# Nanobody mutations against a DUF342 domain-containing protein

Target, a DUF342 domain-containing protein from Nitrospinota (possibly one domain of it): MSGLKSAWEISLEKSDKMVPGAKKRKKLTRKQKETIAEIRKECQAAIADKDVTLQHKLAHLEDRIPPEQLEIESEKLRQEFAEEKERLEKEMESRIEAVRESSQ

Starting nanobody, 118 residues: EVQLQASGGGLVQPGGSLRLSCAASGITVSGAIMSWYRQAPGKQREVVATIFKSGRIAYQDSVEGRFTISRDMAKNTVYLQMNSLKPEDTAVYFCNARYLGADGYNYWGQGTQVTVSS

Modelled complex:
Amino acid sequence: MSGLKSAWEISLEKSDKMVPGAKKRKKLTRKQKETIAEIRKECQAAIADKDVTLQHKLAHLEDRIPPEQLEIESEKLRQEFAEEKERLEKEMESRIEAVRESSQ
Amino acid sequence: EVQLQASGGGLVQPGGSLRLSCAASGITVSGAIMSWYRQAPGKQREVVATIFKSGRIAYQDSVEGRFTISRDMAKNTVYLQMNSLKPEDTAVYFCNARYLGADGYNYWGQGTQVTVSS
Repeated sequence: MSGLKSAWEISLEKSDKMVPGAKKRKKLTRKQKETIAEIRKECQAAIADKDVTLQHKLAHLEDRIPPEQLEIESEKLRQEFAEEKERLEKEMESRIEAVRESSQ
Repeated sequence: EVQLQASGGGLVQPGGSLRLSCAASGITVSGAIMSWYRQAPGKQREVVATIFKSGRIAYQDSVEGRFTISRDMAKNTVYLQMNSLKPEDTAVYFCNARYLGADGYNYWGQGTQVTVSS
């Protein structure tokens, strides 16, 4: 580094120095792309499993609880599904990021 | 390109049996979540039985013990064996395939009518 650097030179060094390799545009290998695709498919399959399970739970509510409670209990089950879906999606994103970093 | 062909419905007396078939093309039945739904007049469509990719099975309470879902990989077909049929089982029955996740494609077969009447 030089003490009398132009704005252009400071900008280049700032970009280069701040995070070595952080702005590298790494091309994913074929194997990495395939692994990421499988991780996405696994997440989608897990979400579909939970969705169909929710449909079974909703179908049973009318036979098991009073009608005045059906709306509340149905909303509770749907919220539980939404939270689980979000958890699965965050796990997927973490796994994908790990694959991107494992080859670098 | 995915087609689900449901068949085997009909008129049967209470206590009788029927076997529904769902022949699939464009997907493999082991690669999807396969379900039977039914819809009675004036009611919403409801899930009856499901066989998951893993082979795990779920039933609606009102049919458990009377209905059996199965799949035949060689014929790429899903079955619903319905025993001890009751008038409340009267509905149009639909085969469904869930492929590639919750936002994935839902494929529906044409309905087959099941009528249980004395």

The site is a helical stretch of the target from Lys41 to Arg64. It mixes small nonpolar residues (Ala45, Ala48, Val52) with acidic ones (Asp49, Asp51), followed by His56 and His60. The nanobody meets it with all three CDRs and some framework residues. Numbering is sequential along each chain, with no antibody scheme applied, and all mutations are in the nanobody.

Every structure and binding outcome here is predicted, and none is measured. Each variant is made from the best design so far and compared with it.

## S35T+R56I+Y59F

In CDR2, Arg56 forms a salt bridge with target Asp49, and Tyr59 grazes His56. Ser35 in CDR1 lightly touches Val52. The variant is predicted to bind far worse, with no reliable placement on the target. Isoleucine cannot replace the salt bridge, a plausible cost, though the other mutations may contribute.

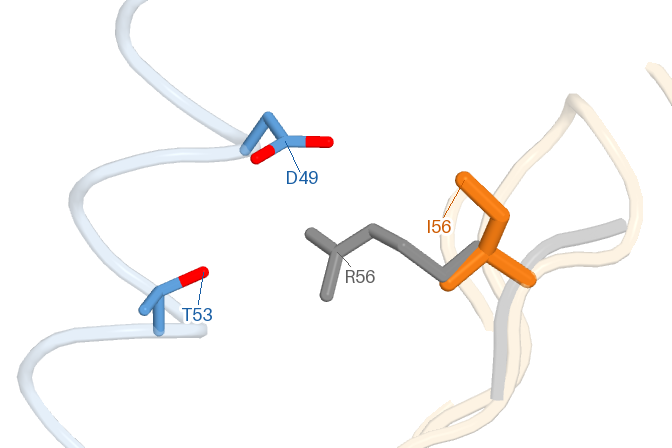
R56I near target Asp49 and Thr53, overlaid on the earlier pose, with the old side chain gray, the new one orange and target residues blue. Only one of the repeated predictions is pictured each time, with dashes for its possible hydrogen bonds; the discussion ignores those that don't recur across predictions.

## T50G+G101P+A102S

Thr50 in CDR2 rests against target Val52 and His56 and hydrogen-bonds to the histidine. In CDR3, Gly101 skims Gln44 and Ala48, and Ala102 contacts Ile47. Predicted binding is much worse, and the pose is uncertain. Glycine removes the threonine's hydroxyl and methyl, while proline restricts the loop backbone; either could matter.

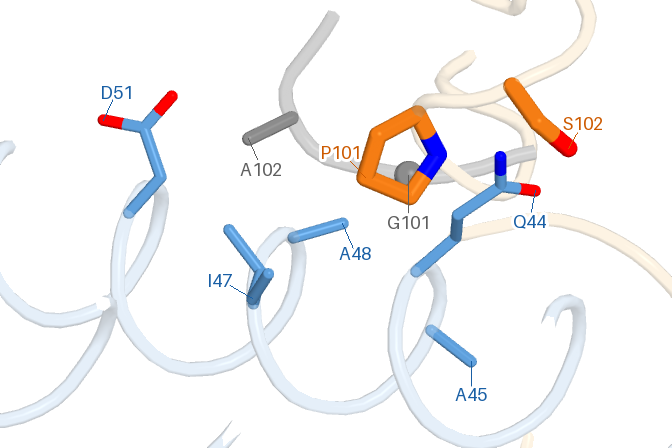
A102S and G101P on the earlier pose, near target Gln44, Ile47 and Ala48.

## S35F+G101Q+A102G

Ser35 and Gly101 make only glancing contacts, with target Val52 and with Gln44 and Ala48 respectively, while Ala102 leans on Ile47. This combination is also predicted to bind far worse and yields no dependable complex. Two very small residues grow at once, which may crowd the interface.

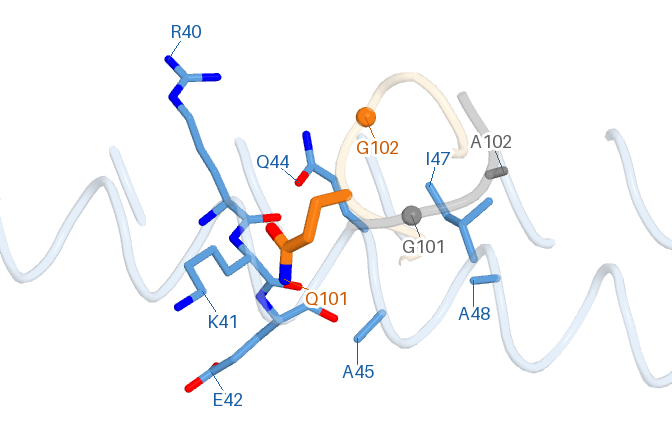
A102G and G101Q on the earlier pose, near target Gln44, Ile47 and Ala48.

## S35F

Here the only change is at Ser35, on the fringe of target Val52. The model predicts much worse binding and cannot settle on a pose. A phenyl ring probably lacks room here, so a light contact need not mean free space. This mutation alone could account for the preceding result.

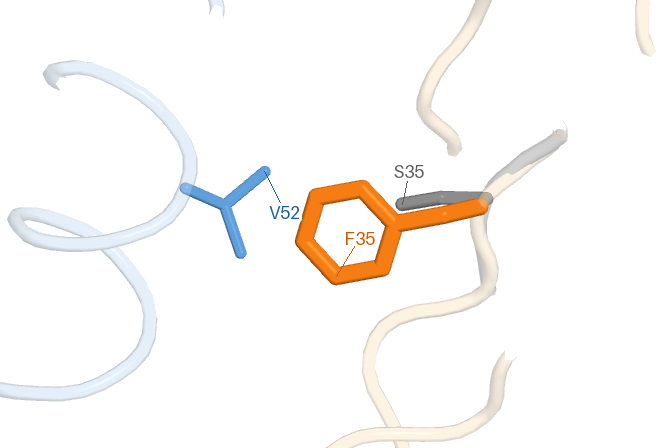
S35F on the earlier pose, beside target Val52.

## I33V+R98Y+A102L

Ile33 in CDR1 lies against target Ala48 and Val52. In CDR3, Arg98 pairs with Asp51 and Ala102 touches Ile47. Binding is expected to be far worse, and no trustworthy arrangement emerges. Tyrosine gives up the charge pair, but the smaller valine or bulkier leucine could also upset the fit.

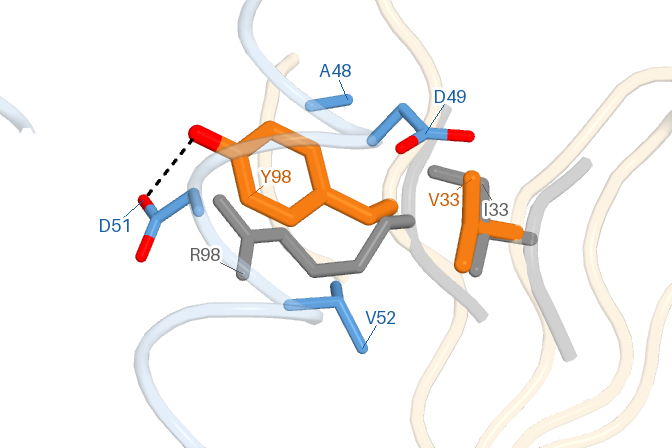
R98Y and I33V with target Ala48, Asp49, Asp51 and Val52.

## I33V+F52L+G101S

Ile33 and CDR2's Phe52 both contact target Val52, with Ile33 also on Ala48 and Phe52 on Asp49. Gly101 brushes Gln44 and Ala48. The prediction is for much worse binding, with the nanobody's position unresolved. Trimming two side chains around Val52 may loosen the nonpolar packing, though no mutation is isolated.

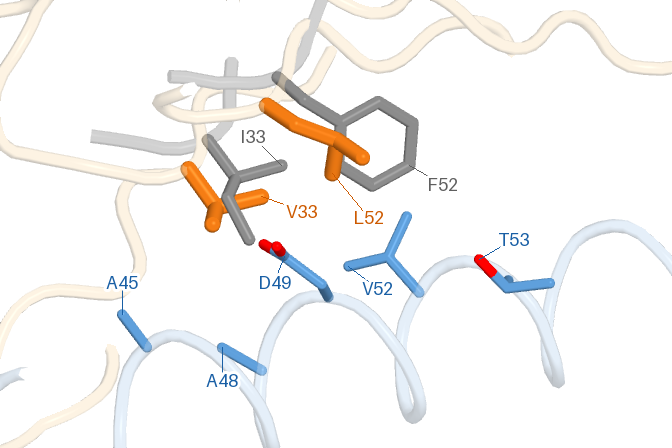
I33V and F52L with target Ala48, Asp49 and Val52.

## F52P+Y59N+G101L

Phe52 covers target Asp49 and Val52, whereas Tyr59 only grazes His56 and Gly101 only skims Gln44 and Ala48. This variant is predicted to bind far worse and has no clear docking geometry. Proline removes the aromatic ring and may distort CDR2, one possible cause among three.

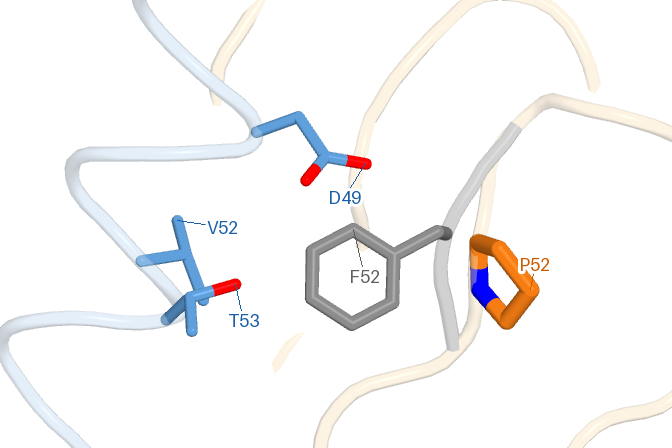
F52P on the earlier pose, near target Asp49, Val52 and Thr53.

## R98F+L100G+G101R

All three positions lie in CDR3. Arg98 bridges to target Asp51, Leu100 lightly touches Lys41 and Gln44, and Gly101 sits by Gln44 and Ala48. Much worse binding is predicted, without a credible pose. The new arginine, three positions along, apparently cannot make up for the lost one, and moving the glycine may also reshape the loop.

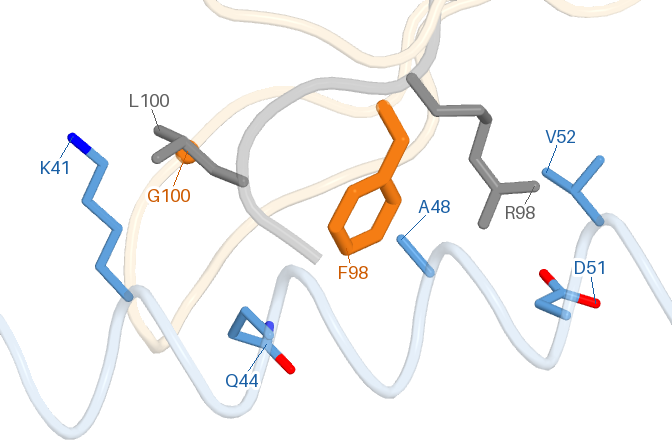
R98F and L100G with target Lys41, Gln44, Asp51 and Val52.

## G31A+F52L+R98L

Gly31 in CDR1 has no lasting target contact. Phe52 rests on target Asp49 and Val52, and Arg98 pairs with Asp51. Modelled binding is far worse, and the complex is poorly defined. The leucines remove both a ring and a salt bridge, so these seem likelier causes than the alanine.

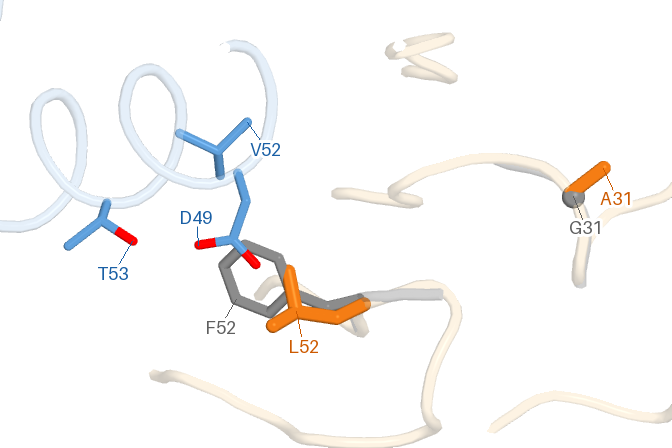
F52L and G31A on the earlier pose, near target Asp49, Val52 and Thr53.

## I33L+F52K+L100I

Ile33 contacts target Ala48 and Val52, Phe52 contacts Asp49 and Val52, and Leu100 just reaches Lys41 and Gln44. The variant is predicted to bind much worse and finds no convincing placement. Lysine could in principle pair with Asp49, but may cover Val52 poorly. The two isomer swaps cannot be judged separately.

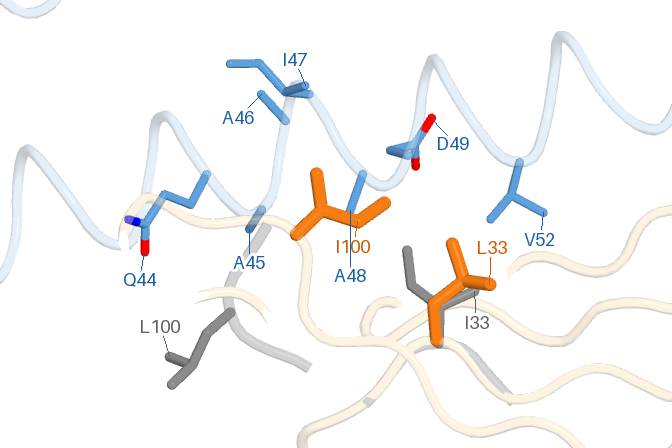
L100I and I33L on the earlier pose, near target Gln44, Ala48 and Val52.

## L100V

Leu100 in CDR3 makes only marginal contact with target Lys41 and Gln44. With valine, the nanobody is predicted to bind better. Val100 packs against Lys41, Gln44 and Ala45, and nanobody Ile33 gains contact with Asp49. The shorter side chain may let the loop sit closer to the helix. L100V is carried forward in the new best design so far.

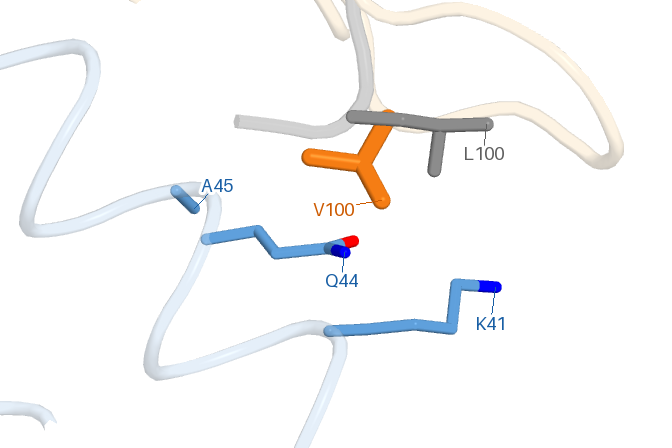
L100V with target Lys41, Gln44 and Ala45.

## T50A+F52L+R98E

Thr50, Phe52 and Arg98 all now touch target Val52. Thr50 also hydrogen-bonds to His56, Phe52 lies on Asp49, and Arg98 pairs with Asp51. Predicted binding is far worse, with no reliable pose. Glutamate would put a negative charge by Asp51, and the other two mutations probably thin the packing around Val52.

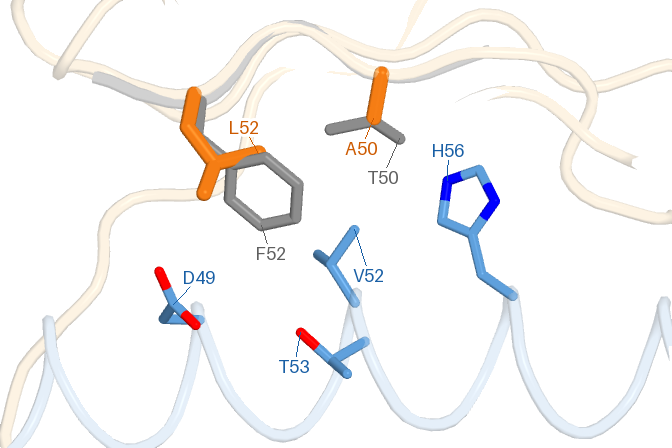
F52L and T50A on the earlier pose, near target Asp49, Val52 and His56.

## F52Y

Phe52 presses its ring against target Asp49 and Val52. Tyrosine is predicted to bind much worse, leaving the nanobody's placement in doubt. The only addition is a hydroxyl, which may clash or be buried without a partner, but no contacts are available to confirm this.

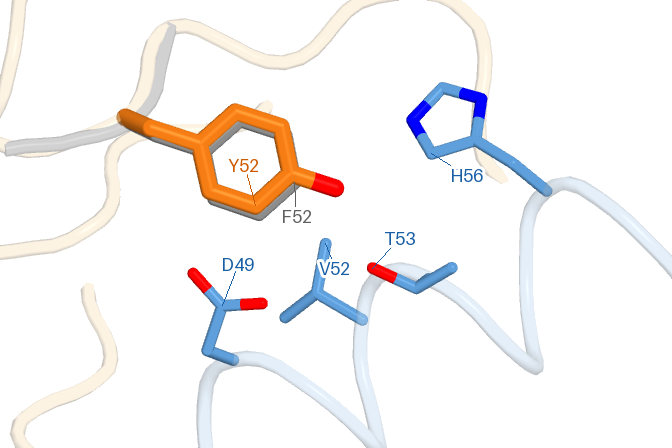
F52Y on the earlier pose, near target Asp49, Val52, Thr53 and His56.

## R98G

Arg98 supplies a salt bridge to target Asp51 and packing against Val52. Far worse binding is predicted for glycine, and no well-defined complex forms. This single mutation suggests that the arginine is important, in line with every earlier variant that replaces it. Its charge, its packing and its effect on loop shape remain unseparated.

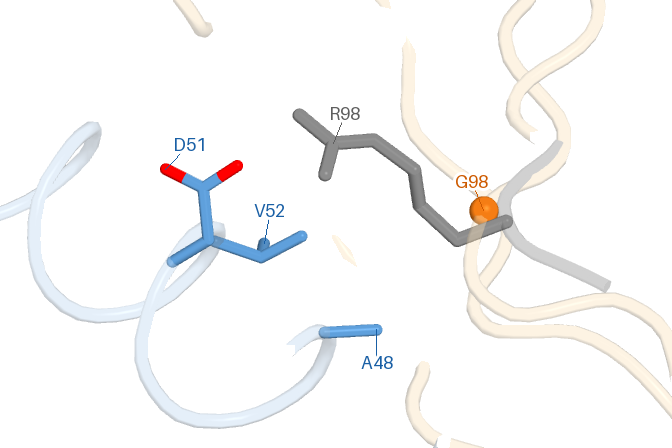
R98G on the earlier pose, near target Ala48, Asp51 and Val52.

## K53T+A58M+Y59K

In CDR2, Lys53 grazes target Ala45, Ala58 sits against His56, and Tyr59 lightly touches that histidine. Together the mutations are predicted to bind better. Met58 keeps the His56 contact and extends to target Thr53. The nanobody's own Thr53 has no persistent contact, and Lys59 still only skims His56. Methionine's longer nonpolar reach is a plausible explanation, but it is never tested alone. All three mutations join L100V in the best design so far.

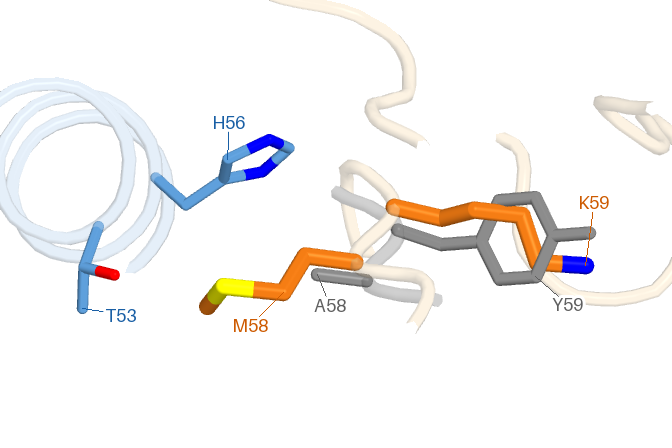
A58M and Y59K with target Thr53 and His56.

## F52E+G101L+Y105R

Phe52 lies on target Asp49 and Val52. In CDR3, Gly101 now has no regular contact, and Tyr105 rests on Gln44. The model expects this variant to bind far worse and gives no dependable pose. Glutamate beside Asp49 would bring like charges together, although the CDR3 mutations may share the blame.

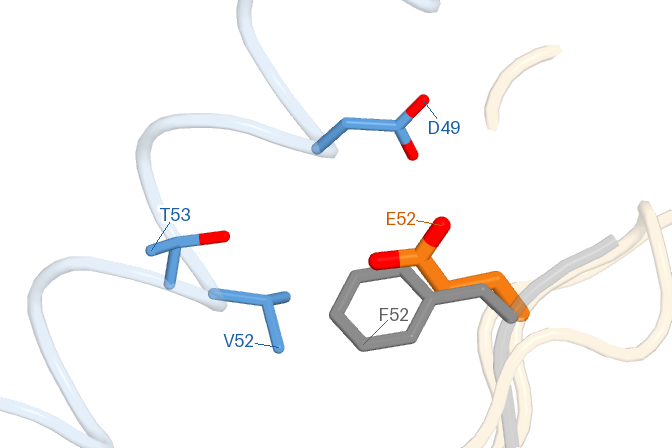
F52E with target Asp49, Val52 and Thr53.

## I33Y+K59Q+Y105D

Ile33 contacts target Ala48, Asp49 and Val52, Lys59 brushes His56, and Tyr105 leans on Gln44. The variant is predicted to bind worse. Tyr33 keeps the packing and adds a hydrogen bond to the Ala45 backbone, Gln59 still brushes His56, and Asp105 loses touch with the target.

Elsewhere, nanobody Gln60 gains a hydrogen bond to the His56 backbone and contact with Ala59. However, nanobody Asp61 loses its hydrogen bond to His60, Val100 leaves Lys41, and nanobody Glu46 approaches the similarly charged Asp63. The binder seems to shift, with the costs outweighing the new bonds.

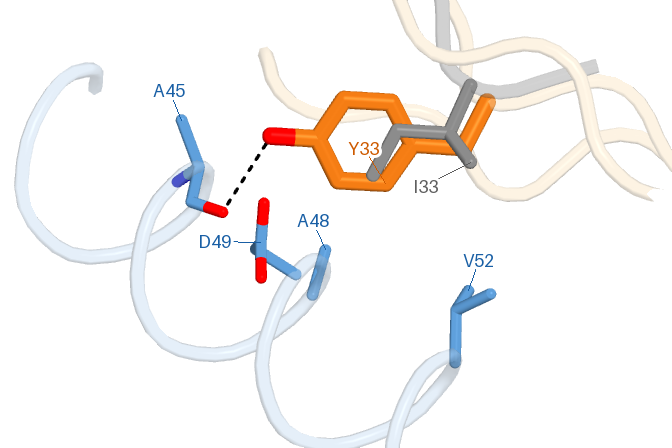
I33Y with target Ala45, Ala48, Asp49 and Val52.

## F52N

Phe52 provides a broad nonpolar face for target Asp49 and Val52. Asparagine is predicted to bind worse, though it retains a pose. Asn52 hydrogen-bonds to Asp49 but gives up the ring's packing. Nanobody Gln60 gains contact with Ala59, while Val100 loses Lys41. The hydrogen bond apparently repays only part of the lost cover over Val52.

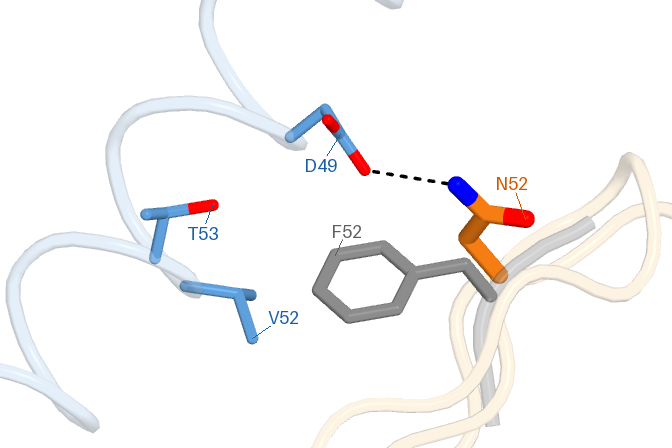
F52N with target Asp49, Val52 and Thr53.

## T50Q

Thr50 nestles against target Val52 and His56 and hydrogen-bonds to the latter. With glutamine, predicted binding is much worse and the pose becomes unreliable. Glutamine can also form hydrogen bonds, but is probably too long to match threonine's geometry. The variants containing glycine or alanine here also fare poorly, so small size alone may not suffice.

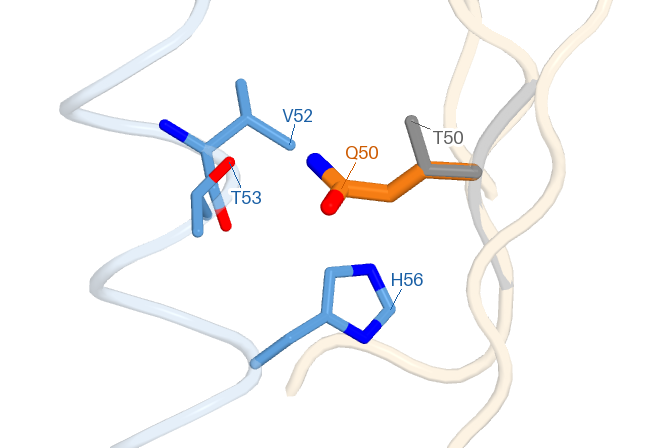
T50Q on the earlier pose, near target Val52, Thr53 and His56.

## K53T+A58M+Y59K+L100V

The best design overall carries these four mutations. It is predicted to bind far better than the starting nanobody, although confidence in its modelled interface is only moderate.

Final sequence: EVQLQASGGGLVQPGGSLRLSCAASGITVSGAIMSWYRQAPGKQREVVATIFTSGRIMKQDSVEGRFTISRDMAKNTVYLQMNSLKPEDTAVYFCNARYVGADGYNYWGQGTQVTVSS

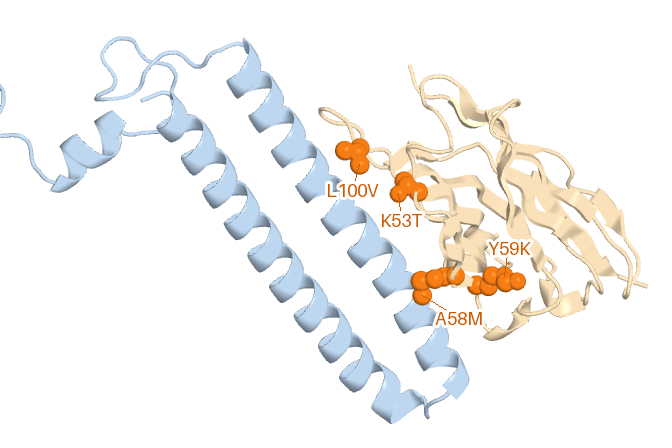
The final complex, with the target pale blue, the nanobody pale orange and side chains that differ from the start as orange spheres.

## What the target wants from a binder

The predictions favor close packing around target Val52, supplied by nanobody Ile33, Thr50, Phe52 and Arg98. Single mutations support keeping a plain phenyl ring at 52, a compact hydrogen-bonding threonine at 50 for His56, and arginine at 98 for Asp51. Nanobody Arg56 and Asp61 add salt bridges to target Asp49 and Arg64, and nanobody Val47 rests on Gln55 and His56, though none of these is tested alone.

The predicted gains lie toward the edges of this core. A short nonpolar valine at 100 suits the surface by target Lys41, next to where nanobody Tyr105 meets Gln44. Methionine at 58 reaches target Thr53 and His56, but is supported only together with K53T and Y59K.

The models argue against bulk at 35, a longer side chain at 50, a hydroxyl on the ring at 52, and trading that ring's packing for a hydrogen bond. Acidic residues facing target Asp49 or Asp51 also look unfavorable, though they appear only in combinations. Nanobody Glu46 remains close to target Glu62, a possible repulsion that no variant tests.